# Fitting an antibody Fv to archaeal Gar1

This site on Gar1, an H/ACA RNA-protein complex protein from Nitrososphaerota, mixes two kinds of chemistry. Its strands offer proline, aromatic rings and methionine, while the adjoining loops carry a basic N-terminal stretch and a pair of glutamates. A binder has to cover the nonpolar surface without burying those charges unpaired.

Target: MSKLKRGPVFLGILLHNVGNEAVLKGKAVPRLGVKAYDEELNDVGYVTNIFGPVNSHFVAIKLTTDKKYPQGSKFYIME

Starting Fv: VH: EVQLVESGGGLVQPGGSLRLSCAASEITFGEYALRWVRQAPGKGLEWVSDIDTDGDTEYADSVKGRFSISRDNSKNTMYLQMSDLRAEDTAVYYCARSARVAPSIMFVWGQGTTVTVSS VL: DIQMTQSPASLSASVGDRVTISCQASQDIDKRLNWYQHKPGRAPKLLIFDTSLLQTGVPSRFSGSGSGTHFTLTISSLQPEDIATYYCLQSYDYPLTFGGGTKVEIK

Computed backbone of the complex, before any changes:
């Protein structure tokens, strides 16, 4: 119940996978290693990389779940 | 897609008891916070009770001491035991689930089950 | 307890109109405000969580904004399928409390 103070932050939208990493068109700029969550806020992995131009960055997530995500899927972090 | 199905509603006299159930297919309830929300005739939505993944519970003041939420993760089912029922408990009762990390965001709701408390 | 005052209680608008529904909290709830759509005979449906985050499958004509004590849900171009009652829910502290609802109709 103390978790009522945490809130989701939109991380980005899935563009494609590279192996077991999901590559997102980024919205938020996360810290490396933070947990990533799917559209129902299930734990799906963690952020491994942030790259690309300052005004149009990409985020890589290492997926630690077996669930498959289609292109356009939304991902979140908690802050 | 996950569906939540409530059951156990019906007609009961004031002072009576009733147990509602909420079951799901295609998910493991143990990973989710679960709750009951109700809507009395002509009224809005009212939160009733939560149970988190650790079994900790919260209740609206209007039902404390009369209602008891529980879960049986092995049966993928949540319950609401209602006792000392009153006319104001008449409502459609919905179950809902949320993620562990965001227990107050109700991502999936059931269709509801109707409880009528009447003489 | 945190009281949520929702306005208007009902509205009637034409297809294509911009519709704005407001929700006022009795205290600062940060951004912990969710919006639900409830159509007659159906389960309630999450539209927007944490003030402005659009749930998957919800049309982009829905948007949310606000912070602190004042929040809005906007439908940029009302459609016939948007006939429903809309509820805000604060998720800042127990007891969880809904607004009184806004019934939206097409005139």
């Amino acid at each position: 119940m103390s978790k009522l103070k945490r809130g989701p932050v939109f991380l980005g939208i899935l563009l494609h996978n590279v192996g077991n990493e999901a590559v997102l068109k980024g919205k938020a700029v996360p810290r490396l290693g933070v947990k990533a969550y799917d559209e129902e806020l299930n734990d799906v992995g963690y952020v491994t990389n942030i790259f690309g131009p300052v005004n149009s960055h990409f985020v890589a997530i290492k997926l630690t779940t077996d669930k498959k995500y289609p292109q356009g899927s939304k991902f979140y972090i908690m802050e | 897609e996950v569906q939540l199905v409530e059951s156990g509603g019906g007609l009961v006299q004031p002072g009576g008891s009733l147990r509602l159930s909420c079951a799901a297919s295609e998910i493991t309830f143990g990973e989710y916070a679960l709750r009951w929300v109700r809507q009395a005739p002509g009224k809005g939505l009212e939160w009733v009770s939560d149970i988190d993944t650790d079994g900790d519970t919260e209740y609206a003041d209007s039902v404390k001491g009369r209602f008891s939420i529980s879960r049986d993760n092995s049966k993928n089912t949540m319950y609401l035991q209602m006792s000392d029922l009153r006319a104001e408990d008449t409502a459609v009762y919905y179950c809902a689930r949320s993620a562990r990390v965001a227990p107050s965001i109700m991502f999936v709701w059931g269709q509801g089950t109707t409880v009528t408390v009447s003489s | 307890d945190i009281q949520m005052t929702q306005s208007p209680a009902s509205l009637s608008a034409s297809v294509g109109d911009r519709v704005t529904i407001s929700c006022q909290a009795s205290q600062d709830i940060d951004k912990r405000l969710n919006w639900y759509q409830h159509k007659p005979g159906r389960a309630p449906k999450l539209l927007i969580f944490d003030t402005s985050l659009l749930q998957t499958g919800v049309p982009s004509r829905f948007s949310g904004s606000g912070s602190g004590t004042h929040f809005t849900l906007t439908i940029s171009s009302l459609q016939p399928e948007d006939i429903a009652t809309y509820y805000c829910l604060q998720s800042y502290d127990y007891p969880l409390t809904f607004g009184g609802g806004t019934k939206v109709e097409i005139k």

None of these binders was made or assayed, so every structure and outcome is a prediction. Numbering runs sequentially along each chain, with no antibody scheme. Binder residues are marked VH or VL, and each variant is compared with the parent, the best design up to that point.

At the start, CDR-H3 lies across Gar1 P8, Y37, L41 and M78, and VH R97 forms a salt bridge with Gar1 E40. CDR-L2 meets Gar1 P8, E39, K74 and Y76, while CDR-L1 and CDR-L3 engage the target's N-terminal stretch.

## 1. VH A102M and S104L

Both swaps enlarge small CDR-H3 residues: VH A102 grazes Gar1 L41, and VH S104 grazes Gar1 L4. The variant ranks far worse, and no reliable complex emerges. The loop may lack room for the added bulk, though neither swap can be blamed individually.

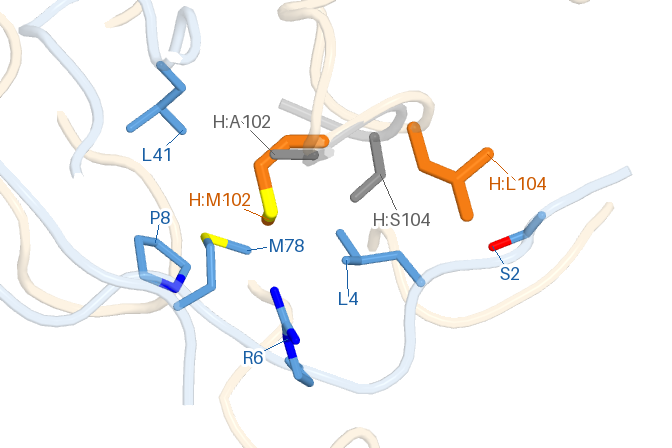
VH A102M and S104L near Gar1 L4, P8, L41 and M78, with old side chains gray, new ones orange and target residues blue. Only one of the repeated predictions is pictured each time, with dashes for its possible hydrogen bonds; the description keeps to bonds found in a majority of the models.

## 2. VH M106I and VL S91G

VH M106 in CDR-H3 makes no lasting target contact, and VL S91 in CDR-L3 only brushes Gar1 L4. This pair ranks better, and both swaps enter the parent.

Contacts at the two positions are unchanged, so they do not explain the gain. A branched isoleucine beside a smaller neighbouring loop might let CDR-H3 settle more comfortably.

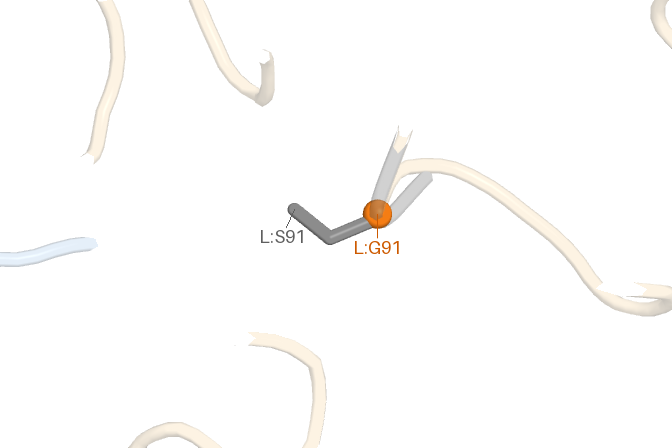
VL S91G, with no Gar1 residue near enough to be drawn.

## 3. VH A102M

The methionine now comes alone, replacing an alanine at the fringe of Gar1 L41 and M78. It ranks worse, and the alanine stays.

VH M102 does reach Gar1 P8, L41 and M78, a good chemical match on paper. Perhaps fitting a long, flexible side chain here costs more than the extra contact returns.

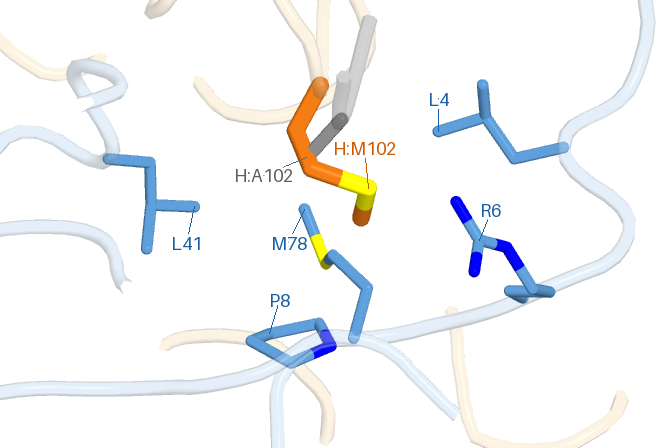
VH A102M among Gar1 L4, R6, P8, L41 and M78.

## 4. VH D56I and VL L53V

VH D56 in CDR-H2 forms a salt bridge with Gar1 K3, and VL L53 in CDR-L2 rests against Gar1 P8 and Y76. With both replaced, the design ranks worse and is set aside.

Isoleucine makes no stable target contact, and the shorter valine keeps Y76 but loses P8. VH I105 also leaves Gar1 P8, and VL F49 leaves Gar1 Y76. The lost charge pair, the looser nonpolar cover or both could be responsible.

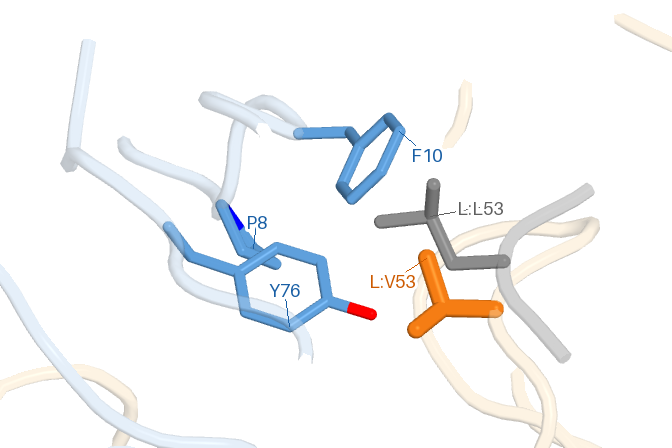
VL L53V beside Gar1 P8, F10 and Y76.

## 5. VH F107H and VL D50L

VH F107 in CDR-H3 lies against Gar1 E40 and L41, while VL D50 in CDR-L2 sits on Gar1 P8. The result ranks far worse, with no dependable docking, and the parent stands.

Histidine is smaller and more polar than phenylalanine and may cover L41 poorly. Leucine looks suitable for a proline, but the aspartate could be helping to organize nearby loops.

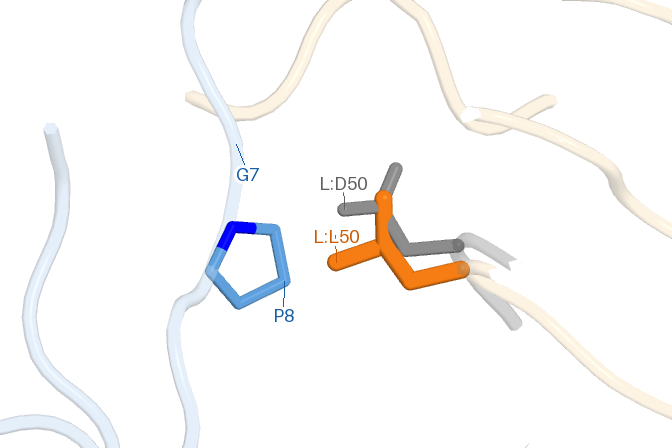
VL D50L next to Gar1 G7 and P8.

## 6. VH S104N and VL L53W

Asparagine replaces the serine at the edge of Gar1 L4, and tryptophan replaces the leucine spanning Gar1 P8 and Y76. Together they rank far worse and are dropped.

The binder can no longer be placed with confidence. Both side chains grow, so crowding at either position is plausible.

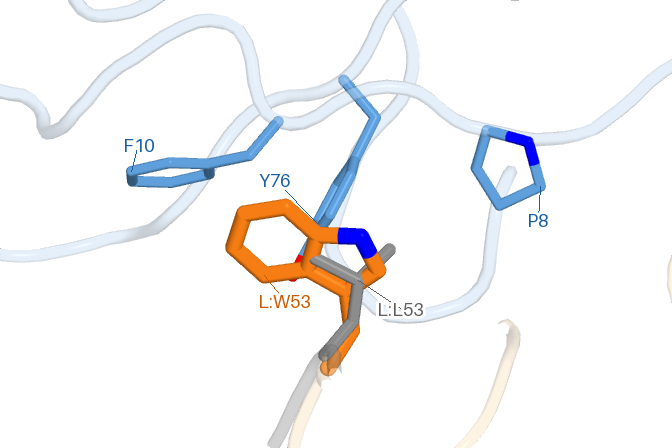
VL L53W facing Gar1 P8, F10 and Y76.

## 7. VH S104L and VL L33V

VH S104 has only its slight contact with Gar1 L4, and VL L33 in CDR-L1 has no regular target partner. This variant ranks far worse, leaves the binding mode unresolved and is discarded.

Every enlargement of VH S104 has now gone this way, suggesting tight space, although each came with another swap. Here valine could also disturb the packing beneath CDR-L1.

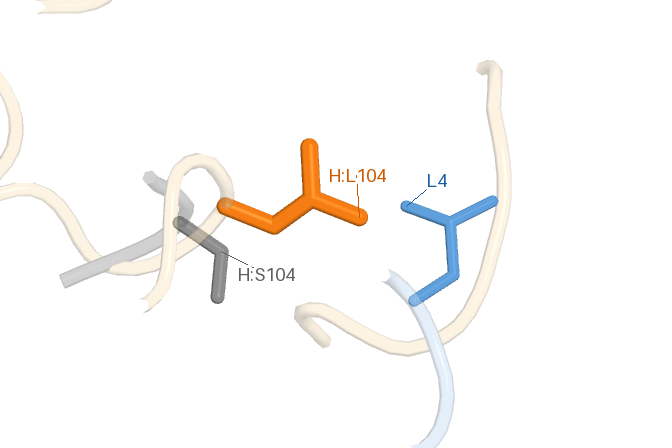
VH S104L alongside Gar1 L4.

## 8. VH I106M and VL T51A

One swap restores the original CDR-H3 methionine, and the other trims a CDR-L2 threonine. Neither old residue contacts Gar1 consistently. The design ranks far worse, without a credible complex, so both residues stay as they were.

Direct contacts offer no explanation. One or both positions probably help shape the loops that do touch the target.

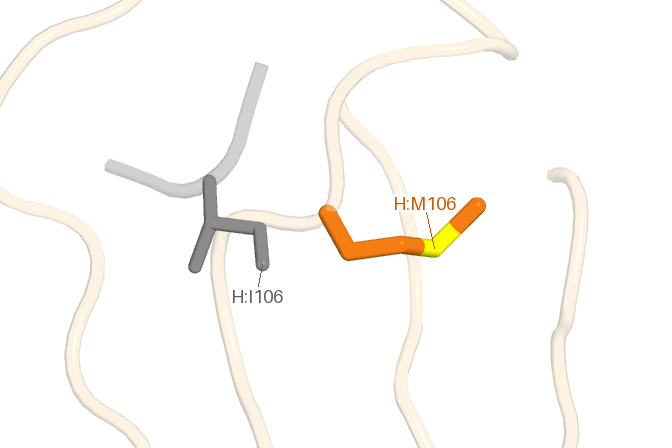
VH I106M, with no target residue within drawing distance.

## 9. VL L54D and Q55L

In CDR-L2, VL L54 makes a backbone hydrogen bond to Gar1 K74, and VL Q55 skims Gar1 E39. The double swap ranks better and becomes the parent.

The backbone bond from VL D54 goes to Gar1 Y76 instead. VL L55 settles against Gar1 E39, and VL T56 gains a backbone hydrogen bond to that same residue. Leucine may cover the glutamate's methylene groups while leaving its polar atoms available.

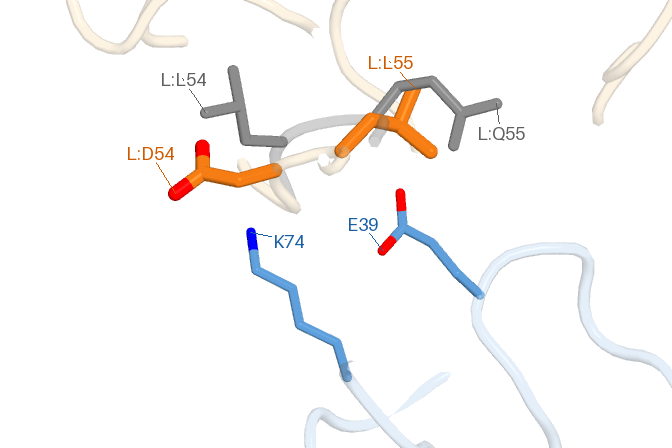
VL L54D and Q55L near Gar1 E39 and K74.

## 10. VH A102M

On the updated parent, methionine again replaces the alanine that lightly touches Gar1 L41 and M78. It ranks far worse and is not kept.

This time there is no trustworthy complex to inspect. The altered CDR-L2 apparently does nothing to accommodate more bulk in CDR-H3.

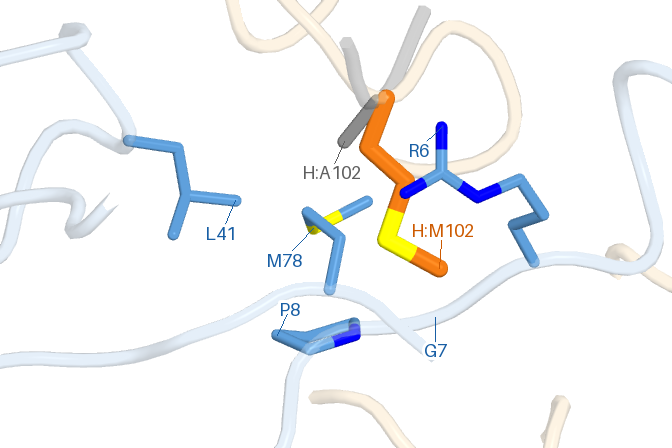
VH A102M with Gar1 R6, G7, P8, L41 and M78.

## 11. VL D54L

This swap returns leucine to the position whose backbone currently bonds to Gar1 Y76. The reversion ranks better and is carried forward.

The hydrogen bond moves back to Gar1 K74, and VH F107 gains contact with Gar1 E39. The design now differs from the parent that entered variant 9 only by VL Q55L, which therefore earns the credit for that earlier gain. The aspartate seems to have been a liability, despite the nearby lysine.

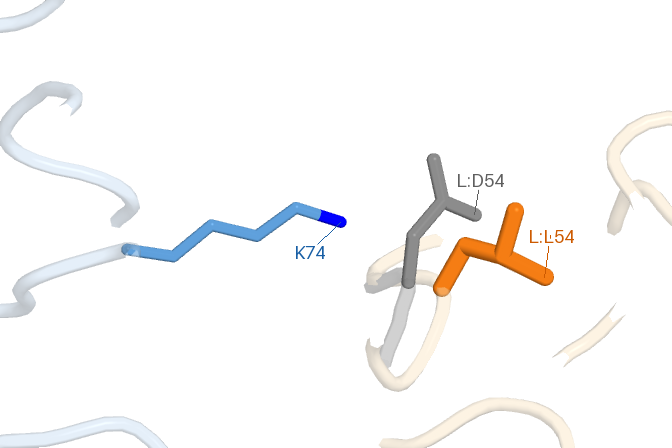
VL D54L adjacent to Gar1 K74.

## 12. VH F107A and VL L55K

VH F107 covers Gar1 E39, E40 and L41, and VL L55 shares the contact with E39. Replacing both ranks far worse, and the parent is retained.

No convincing arrangement is found. Lysine could in principle pair with E39, but losing the ring and the leucine together probably strips too much nonpolar cover from this loop.

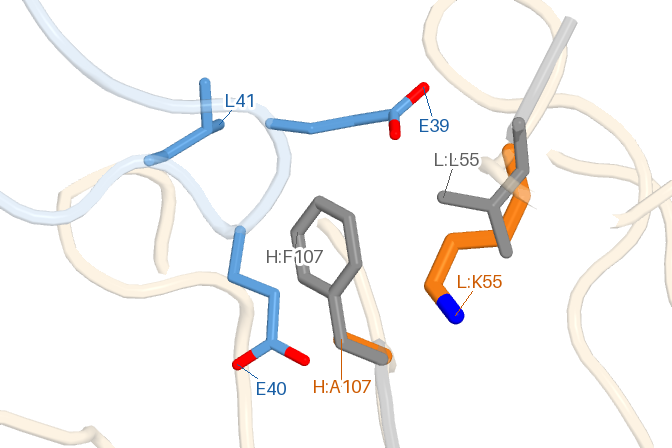
VH F107A and VL L55K by Gar1 E39, E40 and L41, with the variant laid onto the earlier design's pose.

## 13. VL R32Q and L53I

In this parent, VL R32 in CDR-L1 makes glancing contact with Gar1 L4, R6 and G7, while VL L53 spans Gar1 P8 and Y76. The variant ranks far worse and goes no further.

Glutamine hydrogen-bonds to the Gar1 K5 backbone, but isoleucine, like valine before it, holds Y76 and misses P8. Elsewhere, VH D52 loses its salt bridge to Gar1 K3, and both VH F107 and VL L55 lose Gar1 E39. Such scattered losses suggest that the whole Fv has shifted.

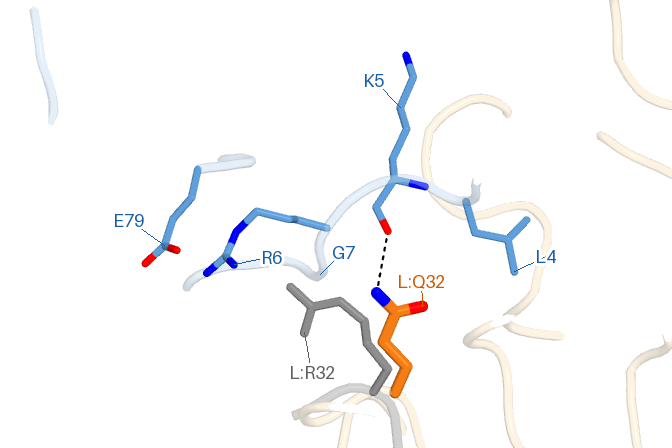
VL R32Q near Gar1 L4, K5, R6 and G7.

## 14. VH A102M

With VL L54 restored, methionine is tried in place of the alanine bordering Gar1 L41 and M78. It ranks worse, so alanine remains.

VH M102 reaches Gar1 P8, L41 and M78, and VL F49 picks up Gar1 E39. However, VH I105 loses Gar1 P8, VL Y94 loses Gar1 L4, and the salt bridge from VH D52 to Gar1 K3 breaks. The methionine appears to gain its contacts at other residues' expense.

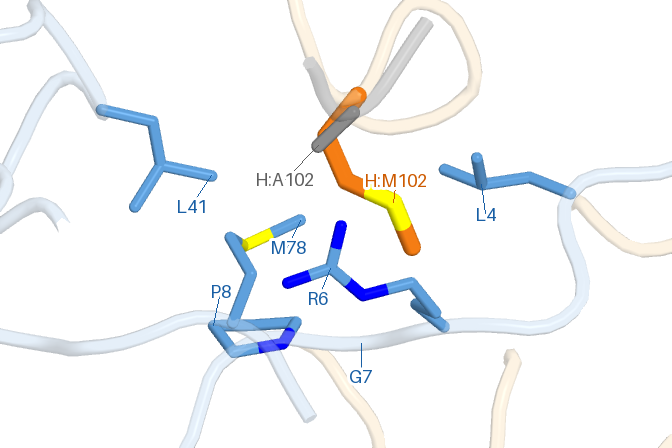
VH A102M surrounded by Gar1 L4, R6, G7, P8, L41 and M78.

## 15. VH Y32W and VL D30S

VH Y32 in CDR-H1 hydrogen-bonds to Gar1 N42, whereas VL D30 in CDR-L1 has no persistent target contact. The pair ranks better, and both swaps are kept.

Neither new residue holds a steady contact with Gar1, and the salt bridge from VH D52 to Gar1 K3 disappears. The contacts leave this gain unexplained, and it cannot be assigned to either swap.

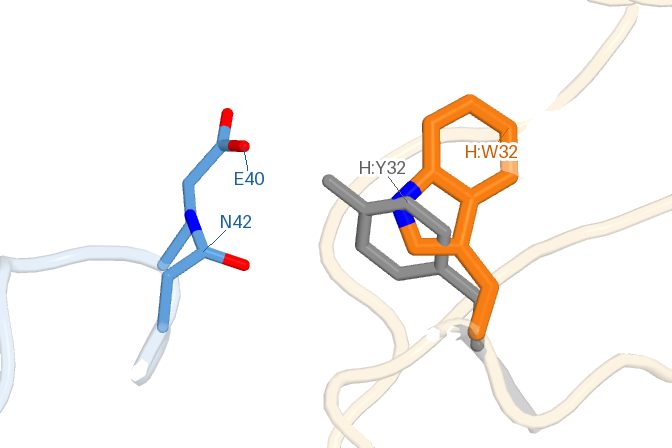
VH Y32W close to Gar1 E40 and N42.

## The resulting design

Variant 15 is the best overall and ranks far better than the start, with a confidently predicted interface. It carries VH Y32W and M106I, and VL D30S, Q55L and S91G. Of these, only VL L55 makes a firm target contact.

Final Fv: VH: EVQLVESGGGLVQPGGSLRLSCAASEITFGEWALRWVRQAPGKGLEWVSDIDTDGDTEYADSVKGRFSISRDNSKNTMYLQMSDLRAEDTAVYYCARSARVAPSIIFVWGQGTTVTVSS VL: DIQMTQSPASLSASVGDRVTISCQASQDISKRLNWYQHKPGRAPKLLIFDTSLLLTGVPSRFSGSGSGTHFTLTISSLQPEDIATYYCLQGYDYPLTFGGGTKVEIK

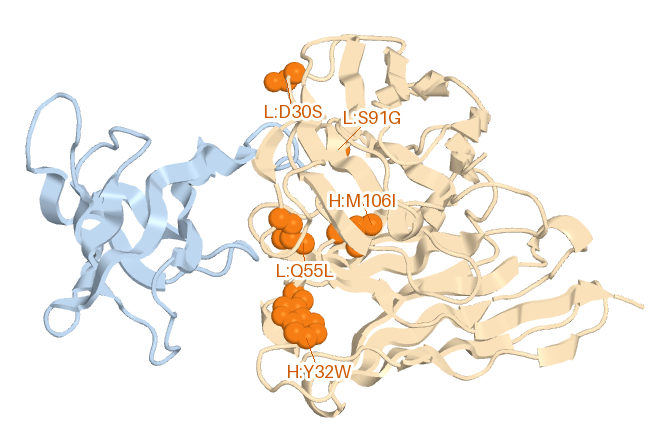
The final complex, with Gar1 pale blue, the Fv pale orange and side chains that differ from the start as orange spheres.

## What this site wants

The predictions favor close-fitting nonpolar cover over the strands. VH I105 and VL F49 and L53 gather around Gar1 P8, with VL D50 alongside, and the VL phenylalanine and leucine also cover Gar1 Y76. VH V101 meets Gar1 Y37 and M78.

On the acidic loop, they favor an aromatic ring at VH 107, leucine at VL 55, a hydrogen-bonding threonine at VL 56, and VH R97 paired with Gar1 E40. Leucine is preferred to aspartate at VL 54, where the hydrogen bond comes from the backbone. The N-terminal stretch is held by VL Y92 and Y94, VH P103 and the acidic residues around Gar1 M1, with VL R32 bonding to the target backbone. A salt bridge to Gar1 K3 appears dispensable.

The clearest thing to avoid is methionine at VH 102, which loses to alanine on every parent tried, even when it adds contacts. Paired swaps also argue, less firmly, against enlarging VH S104, replacing VH F107 or reshaping VL L53. Residues away from the target deserve care too, since changes there can move the predicted binding in either direction.